Client: How does an antibody grip a surface where greasy side chains sit among acids and exposed loop backbone? My target is a predicted HicB family nuclease of the RNase H fold, from Gammaproteobacteria, possibly just one domain.

Target: MNVRYSVLIRWSDGDQCYVASLSEFGPYAHTHGQTYEEALTNAKEALALLIEDTRPLPEPQTYRAGEPASRFTA

Starting Fv: VH: QVQLEQSGAEVKKPGSSVKVSCKASGPVLNTNYVSWVRQAPGQGLEWMGRIVPVFGWKNYAQKFQGRVTFTADKSTATSYMELRSLKSEDTAVYYCARHDMSDNHLDNTVWGLGTTVTVSS VL: DIVMTQSPLSLPVIPGEPASISCRSSQSLVDFEGYNYLDWYLQKPGQSPQLLIYLASNRASGVPDRFSGSGSGTDFTLTISRVEAEDVGVYYCLQSIYPKSHTFGGGTKLEIK

Predicted starting complex, target first:
Amino acid sequence: MNVRYSVLIRWSDGDQCYVASLSEFGPYAHTHGQTYEEALTNAKEALALLIEDTRPLPEPQTYRAGEPASRFTA
Amino acid sequence: QVQLEQSGAEVKKPGSSVKVSCKASGPVLNTNYVSWVRQAPGQGLEWMGRIVPVFGWKNYAQKFQGRVTFTADKSTATSYMELRSLKSEDTAVYYCARHDMSDNHLDNTVWGLGTTVTVSS
Amino acid sequence: DIVMTQSPLSLPVIPGEPASISCRSSQSLVDFEGYNYLDWYLQKPGQSPQLLIYLASNRASGVPDRFSGSGSGTDFTLTISRVEAEDVGVYYCLQSIYPKSHTFGGGTKLEIK
């Protein structure tokens, strides 16, 4: 069982906080925090629950060398 | 399927507080969160905020910041909304709704039947 | 806060005819992956709201295919291809692009002429 999921942390001007996206689990799977560390801690806790409660598990989007970063899509 | 059971109607005086409960019956997931929405007589829906019961993470709409508190009791699958310093403008039906974070459960949203709160002198 | 504006306020229809309801947001609801965080709800008379459409265009489970959602960014439309008597109620859009702040539109009352 592969559970090596990604976390993407970005600042949100609308929420005035960092938002951590768990995109393999869909567009509503996110947490937030006032620091990178808080957002990441919350994301790891949410991820543990998502892994426990989601069936079937989505395929992890792992790093692949030479692949462009998603922020460059237009 | 999860069903949401809300506490009964309340009549309150201005300046007091009200605490509405929302109990889930049936299978709940730890990835669920609960939103609170109110509807004044003849008016539209107004989002009040949300809570993630497992973690106690809360977000309050700015209008209610300082007057509302969400809590949850994971052992009874019950969420609570307390609104303080009540005014006549707070007369409304108060709904809870249960949602999920995951794509697999996005359309598992369930609403309670509402709790009527009347604030009158 | 994001302001959500619905039109029309009231929509009288003849059964069997199409209906369209507009929802506009004061800010874009599309994220970096192209998802539009706009949901549609129906509140039938005397009932709790029920989810019709999520993420602008996806029908919730059990929703008839005469309901469809379209639009992107700031402009969204709910379309009912053939209105039935059971479709009477108030329709609300909801934006959820920011985890900490959600906003309903003001509502559109659909009623039979």

Consultant: It has to cover the hydrocarbon while giving buried polar groups partners. The structures and binding effects here all come from calculation, not experiment. Binder residues carry HC or LC, for heavy or light chain, and are numbered sequentially along each; unlabelled residues are the target's. Each design is compared with the reference, the best so far, initially your starting Fv.

Client: What does HC L29V/S102T do?

Consultant: It ranks level with the reference. In CDR-H1, the shorter valine largely gives up leucine's contact with D53, though neighbouring HC N30 gains a hydrogen bond there. In CDR-H3, threonine only grazes F25, L50 and T54, as serine does. Neither swap is kept.

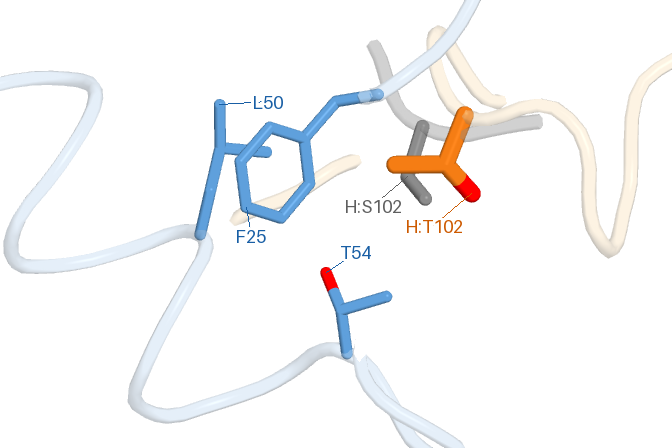
HC S102T near target F25, L50 and T54, with the old side chain gray, the new one orange and target residues blue. Dashes in these pictures mark polar contacts in a single prediction; a bond that most other predictions lack is treated as absent in the text.

Client: And HC M101I/N104I, both in CDR-H3?

Consultant: That ranks lower. HC I101 settles against A29 and L50, which methionine only brushes. But HC N104 lies against T54 and hydrogen bonds to the backbone of R55 and P56, and isoleucine holds no lasting contact there. Losing an amide suited to exposed backbone probably outweighs the new packing.

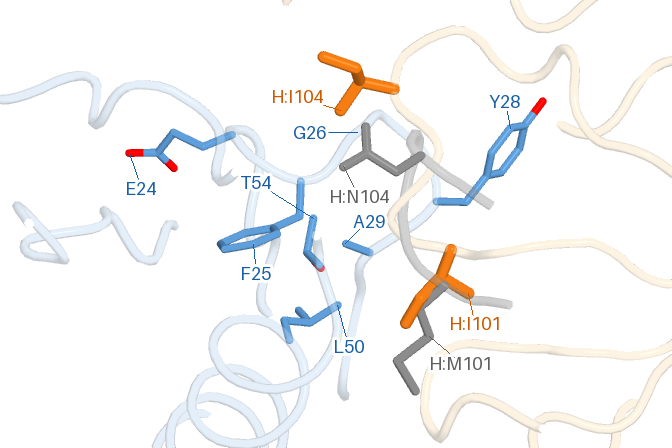
HC M101I/N104I with target residues including A29, L50 and T54.

Client: How about LC E33N/D39L?

Consultant: The ranking hardly moves. LC E33, in CDR-L1, hydrogen bonds to S23, and the shorter asparagine loses that bond. LC position 39 only skims Y28, whether acidic or greasy. The S23 bond looks dispensable, although new contact between LC S96 and Y28 could compensate.

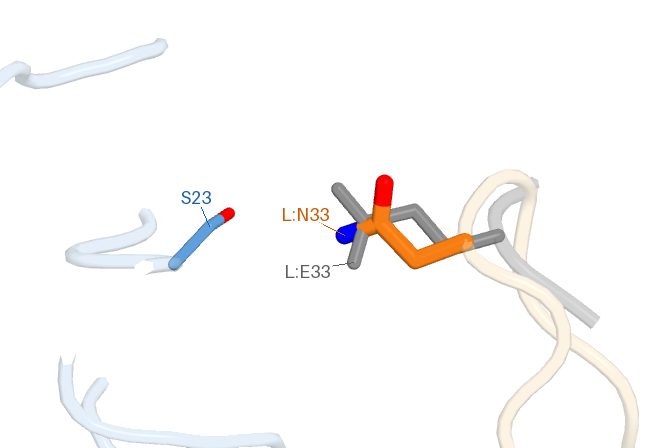
LC E33N beside target S23.

Client: What happens with HC W57E and LC E33V?

Consultant: The design falls below the reference. The CDR-H2 tryptophan rests on the target's T31 and N42; glutamate trades that broad contact for a hydrogen bond to H32. Valine loses the S23 bond, but so does the harmless asparagine, so I suspect the missing indole.

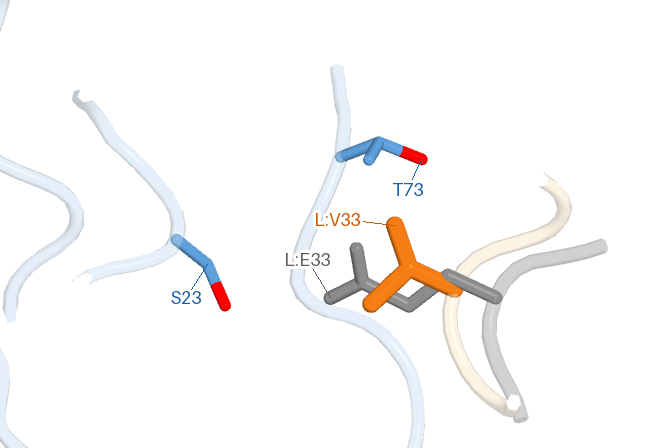
LC E33V with target S23 and T73.

Client: And LC F32W/Y35A in CDR-L1?

Consultant: No real difference in rank. Tryptophan reaches the strand residues L8 and R10, where phenylalanine only brushes R10, and alanine still touches P27 as tyrosine does. A larger ring in one place may offset a lost ring in the other.

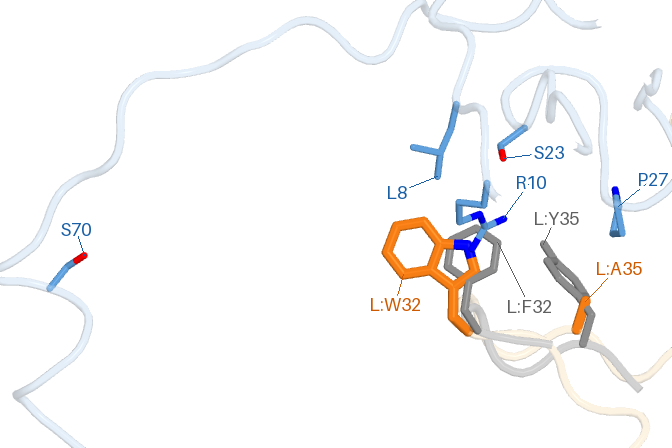
LC F32W/Y35A with target residues including L8, R10 and P27.

Client: What about HC W57T/N59H in CDR-H2?

Consultant: This pair ranks lower. Histidine leans on H32, which asparagine hardly reaches, but threonine makes no stable contact in place of tryptophan's with the target's T31 and N42. Both designs lacking that ring lose ground, suggesting its broad face matters, though each includes another swap.

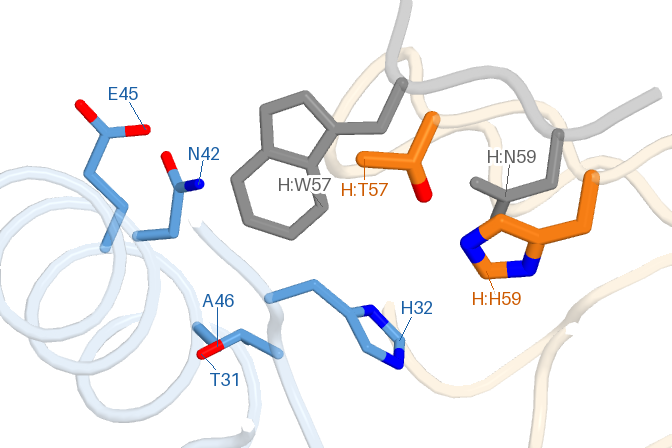
HC W57T/N59H with target residues including T31, H32 and N42.

Client: How does LC S96Q/P99I in CDR-L3 fare?

Consultant: It ranks far higher and becomes the reference. Serine scarcely reaches Y28, while the longer glutamine lies against it and forms a hydrogen bond. Proline rests on H30; isoleucine instead covers V19 and H32, and its backbone hydrogen bonds to D15. Unlike proline, it has a backbone NH to donate, which may explain that bond. HC W57 also gains contact with A46. The two swaps share the credit, and both carry forward.

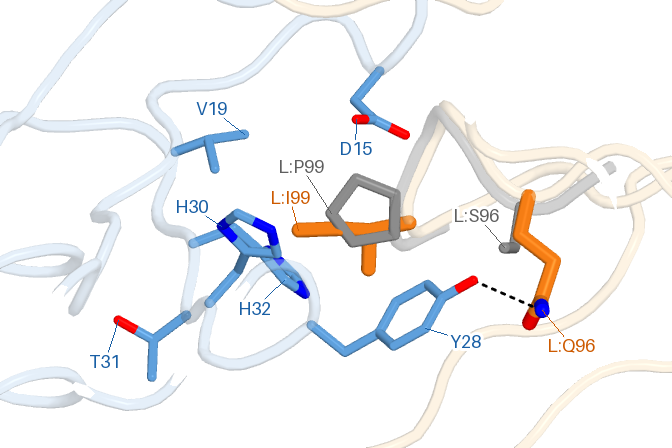
LC S96Q/P99I with target residues including D15, V19, Y28 and H32.

Client: From there, what does LC F32W/Q96W give?

Consultant: A lower rank. In this reference LC F32 already covers L8 and R10, so tryptophan adds no partner. LC W96 still touches Y28 but lacks glutamine's hydrogen bond, and LC Y37 loses its contact with that ring. The bond from HC S102 to T54 goes too. Crowding around Y28 is a plausible cause.

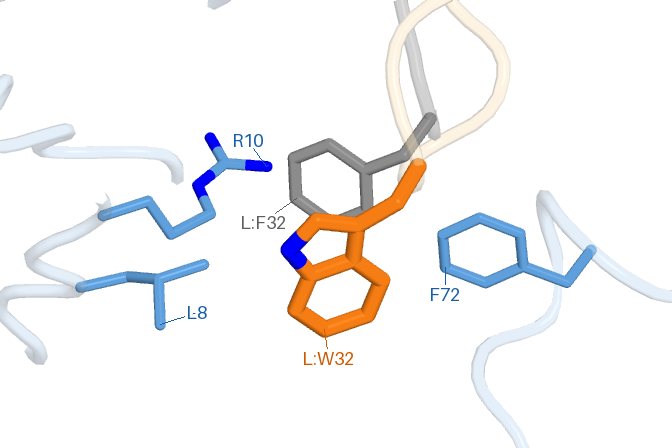
LC F32W with target L8, R10 and F72.

Client: And LC L55T/K100R?

Consultant: It ties with the reference, near enough. Threonine in CDR-L2 sits on P27 and Y28 just as leucine does. Arginine in CDR-L3 keeps lysine's positive charge, packing and hydrogen bonds at D15. With those contacts preserved, little change makes sense.

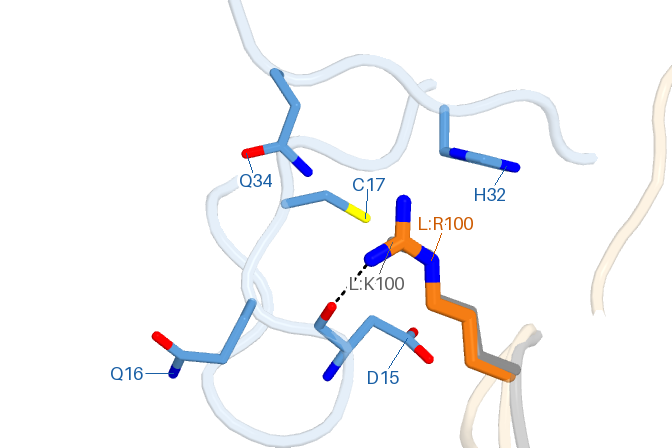
LC K100R with target D15 and nearby Q16, C17, H32 and Q34.

Client: What of HC D103S with LC E33N?

Consultant: The rank is about the same. HC position 103 bonds to F25 backbone to backbone, which serine can do too, although it loses the contact with G26. LC N33 leaves S23 for R71, touching it and making a backbone hydrogen bond. Neither acid appears essential.

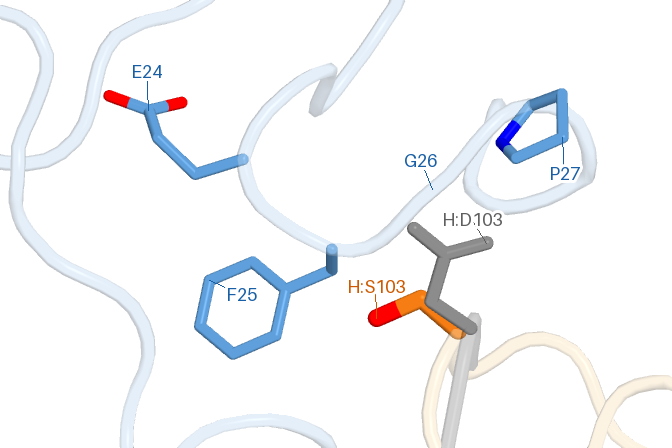
HC D103S beside target E24, F25, G26 and P27.

Client: Where does HC F55W/L106K land?

Consultant: Lower than the reference. HC F55, in CDR-H2, spans E45, A46 and L49 on a helix; tryptophan retains only A46, and HC W57 loses its own contact there. In CDR-H3, leucine lies on P27 and Y28, whereas lysine finds no steady partner. A poorly fitting ring or a charge beside nonpolar surface could each be responsible.

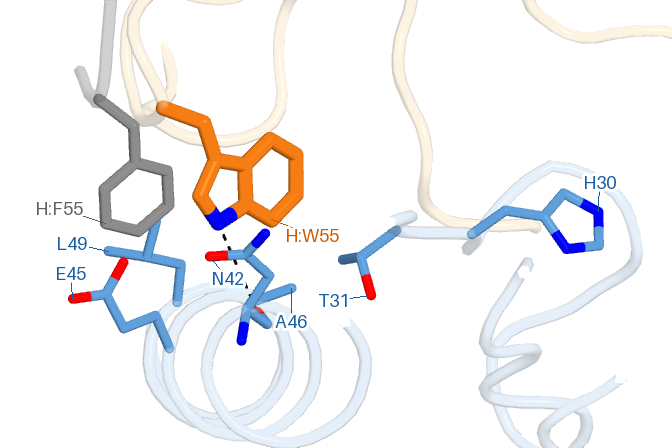
HC F55W with target residues including E45, A46 and L49.

Client: And HC S102K with LC E33L?

Consultant: The ranking is essentially unchanged. Lysine drops serine's hydrogen bond to T54, and leucine exchanges the S23 bond for contact with A69 and a backbone bond to R71. Bonds also vanish from HC N30 to D53, HC N104 to R55 and LC Q96 to Y28. The contacts don't explain why this costs so little.

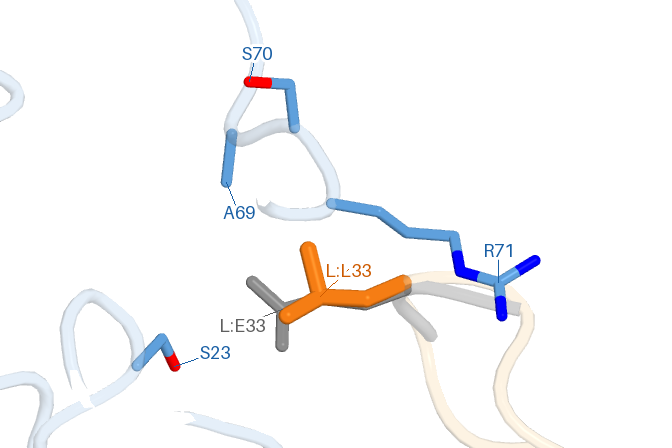
LC E33L with target S23, A69, S70 and R71.

Client: What about HC L29V/S102E?

Consultant: It ranks alongside the reference. Both leucine and valine only graze D53 here. Glutamate loses serine's bond to T54, while HC T31 picks up bonds to D53. Designs with threonine, lysine or glutamate at HC position 102 all hold level, so that spot seems permissive.

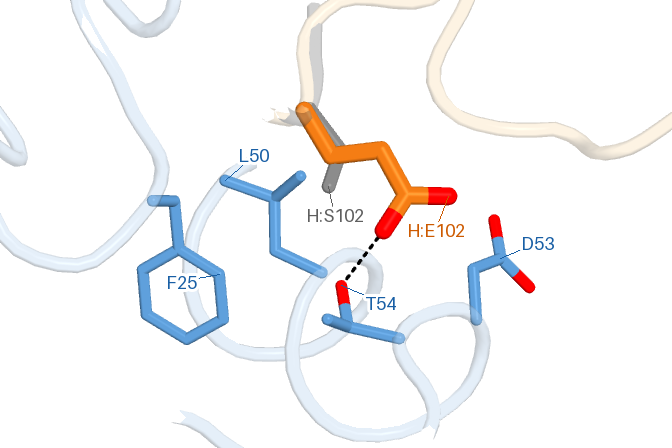
HC S102E near target F25, L50, D53 and T54.

Client: And HC D103N with LC K100S?

Consultant: Neither a gain nor a loss to speak of. Asparagine preserves the backbone bond to F25 and the contact with G26. Serine gives up lysine's packing on D15 but keeps its own backbone bond to that residue and adds one from its hydroxyl. A positive charge there seems optional.

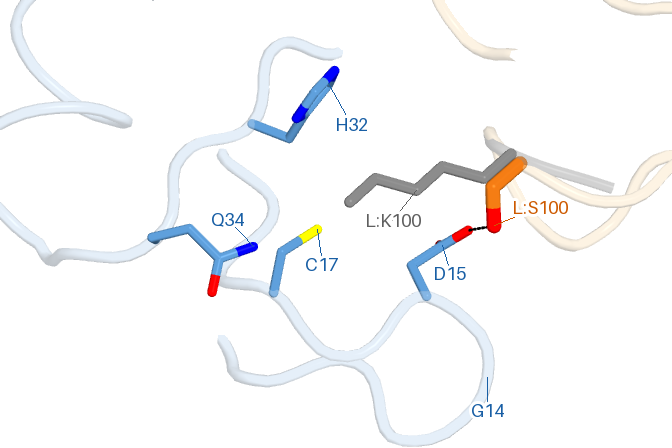
LC K100S with target residues including G14 and D15.

Client: How does HC N30K/H99Q compare?

Consultant: It ranks higher and takes over as the reference, with both swaps kept. In CDR-H1, lysine retains asparagine's contact with L49 and backbone bond to D53, and adds a salt bridge to E52. A long hydrocarbon stem with a positive tip suits this greasy, acidic helix. In CDR-H3, glutamine rests on Y28, where histidine has no steady contact. HC T31 gains bonds to D53 and HC Y33 one to the Y28 backbone, although LC Q96 loses its bond to Y28. I can't separate the swaps' contributions.

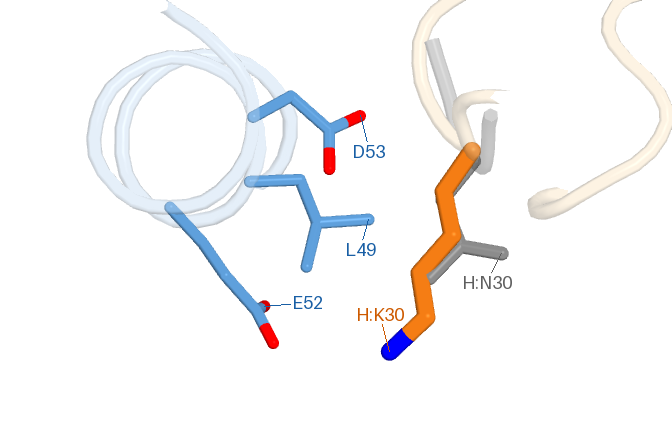
HC N30K with target L49, E52 and D53.

Client: And HC T31Q with LC K100D?

Consultant: Those put the design lower. Glutamine stays on L49 and L50 but loses threonine's packing and hydrogen bonds at D53. Aspartate gives up lysine's bonds to D15 and hardly touches it. Since serine is tolerated there, repulsion between the two acids is a reasonable inference, but either swap could cause the drop.

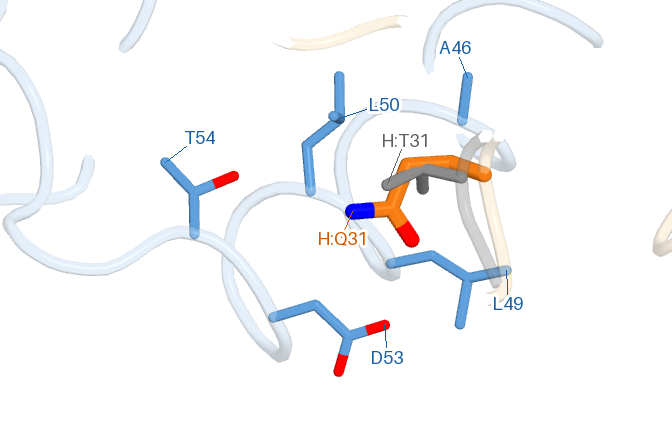
HC T31Q with target residues including L49, L50 and D53.

Client: Which design comes out best overall?

Consultant: The one with HC N30K/H99Q and LC S96Q/P99I. It ranks far higher than the start and its interface is confidently predicted, though real binding remains unknown.

Final Fv: VH: QVQLEQSGAEVKKPGSSVKVSCKASGPVLKTNYVSWVRQAPGQGLEWMGRIVPVFGWKNYAQKFQGRVTFTADKSTATSYMELRSLKSEDTAVYYCARQDMSDNHLDNTVWGLGTTVTVSS VL: DIVMTQSPLSLPVIPGEPASISCRSSQSLVDFEGYNYLDWYLQKPGQSPQLLIYLASNRASGVPDRFSGSGSGTDFTLTISRVEAEDVGVYYCLQQIYIKSHTFGGGTKLEIK

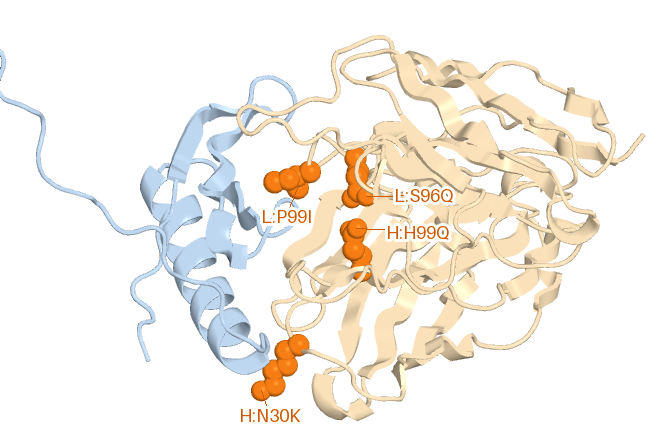
The whole final complex, with the target pale blue, the binder pale orange and side chains that differ from the start as orange spheres.

Client: So what does this target want from a binder?

Consultant: Mostly on the evidence of paired swaps, the predictions favor glutamines at LC 96 and HC 99 against Y28, with LC Y37 alongside, and a branched nonpolar side chain at LC 99 over V19 and H32. Along the helix, they favor lysine at HC 30 for E52, threonine at HC 31 for D53, phenylalanine at HC 55 over A46 and L49, and tryptophan at HC 57 by N42. Exposed target backbone suits an amide at HC 104, and D15 suits a basic or small hydroxyl side chain at LC 100. LC 33 and HC 102 and 103 appear tolerant.

They disfavor shrinking HC W57, making HC N104 greasy, enlarging HC F55, HC T31 or LC Q96, putting lysine at HC 106, and placing an acid opposite D15.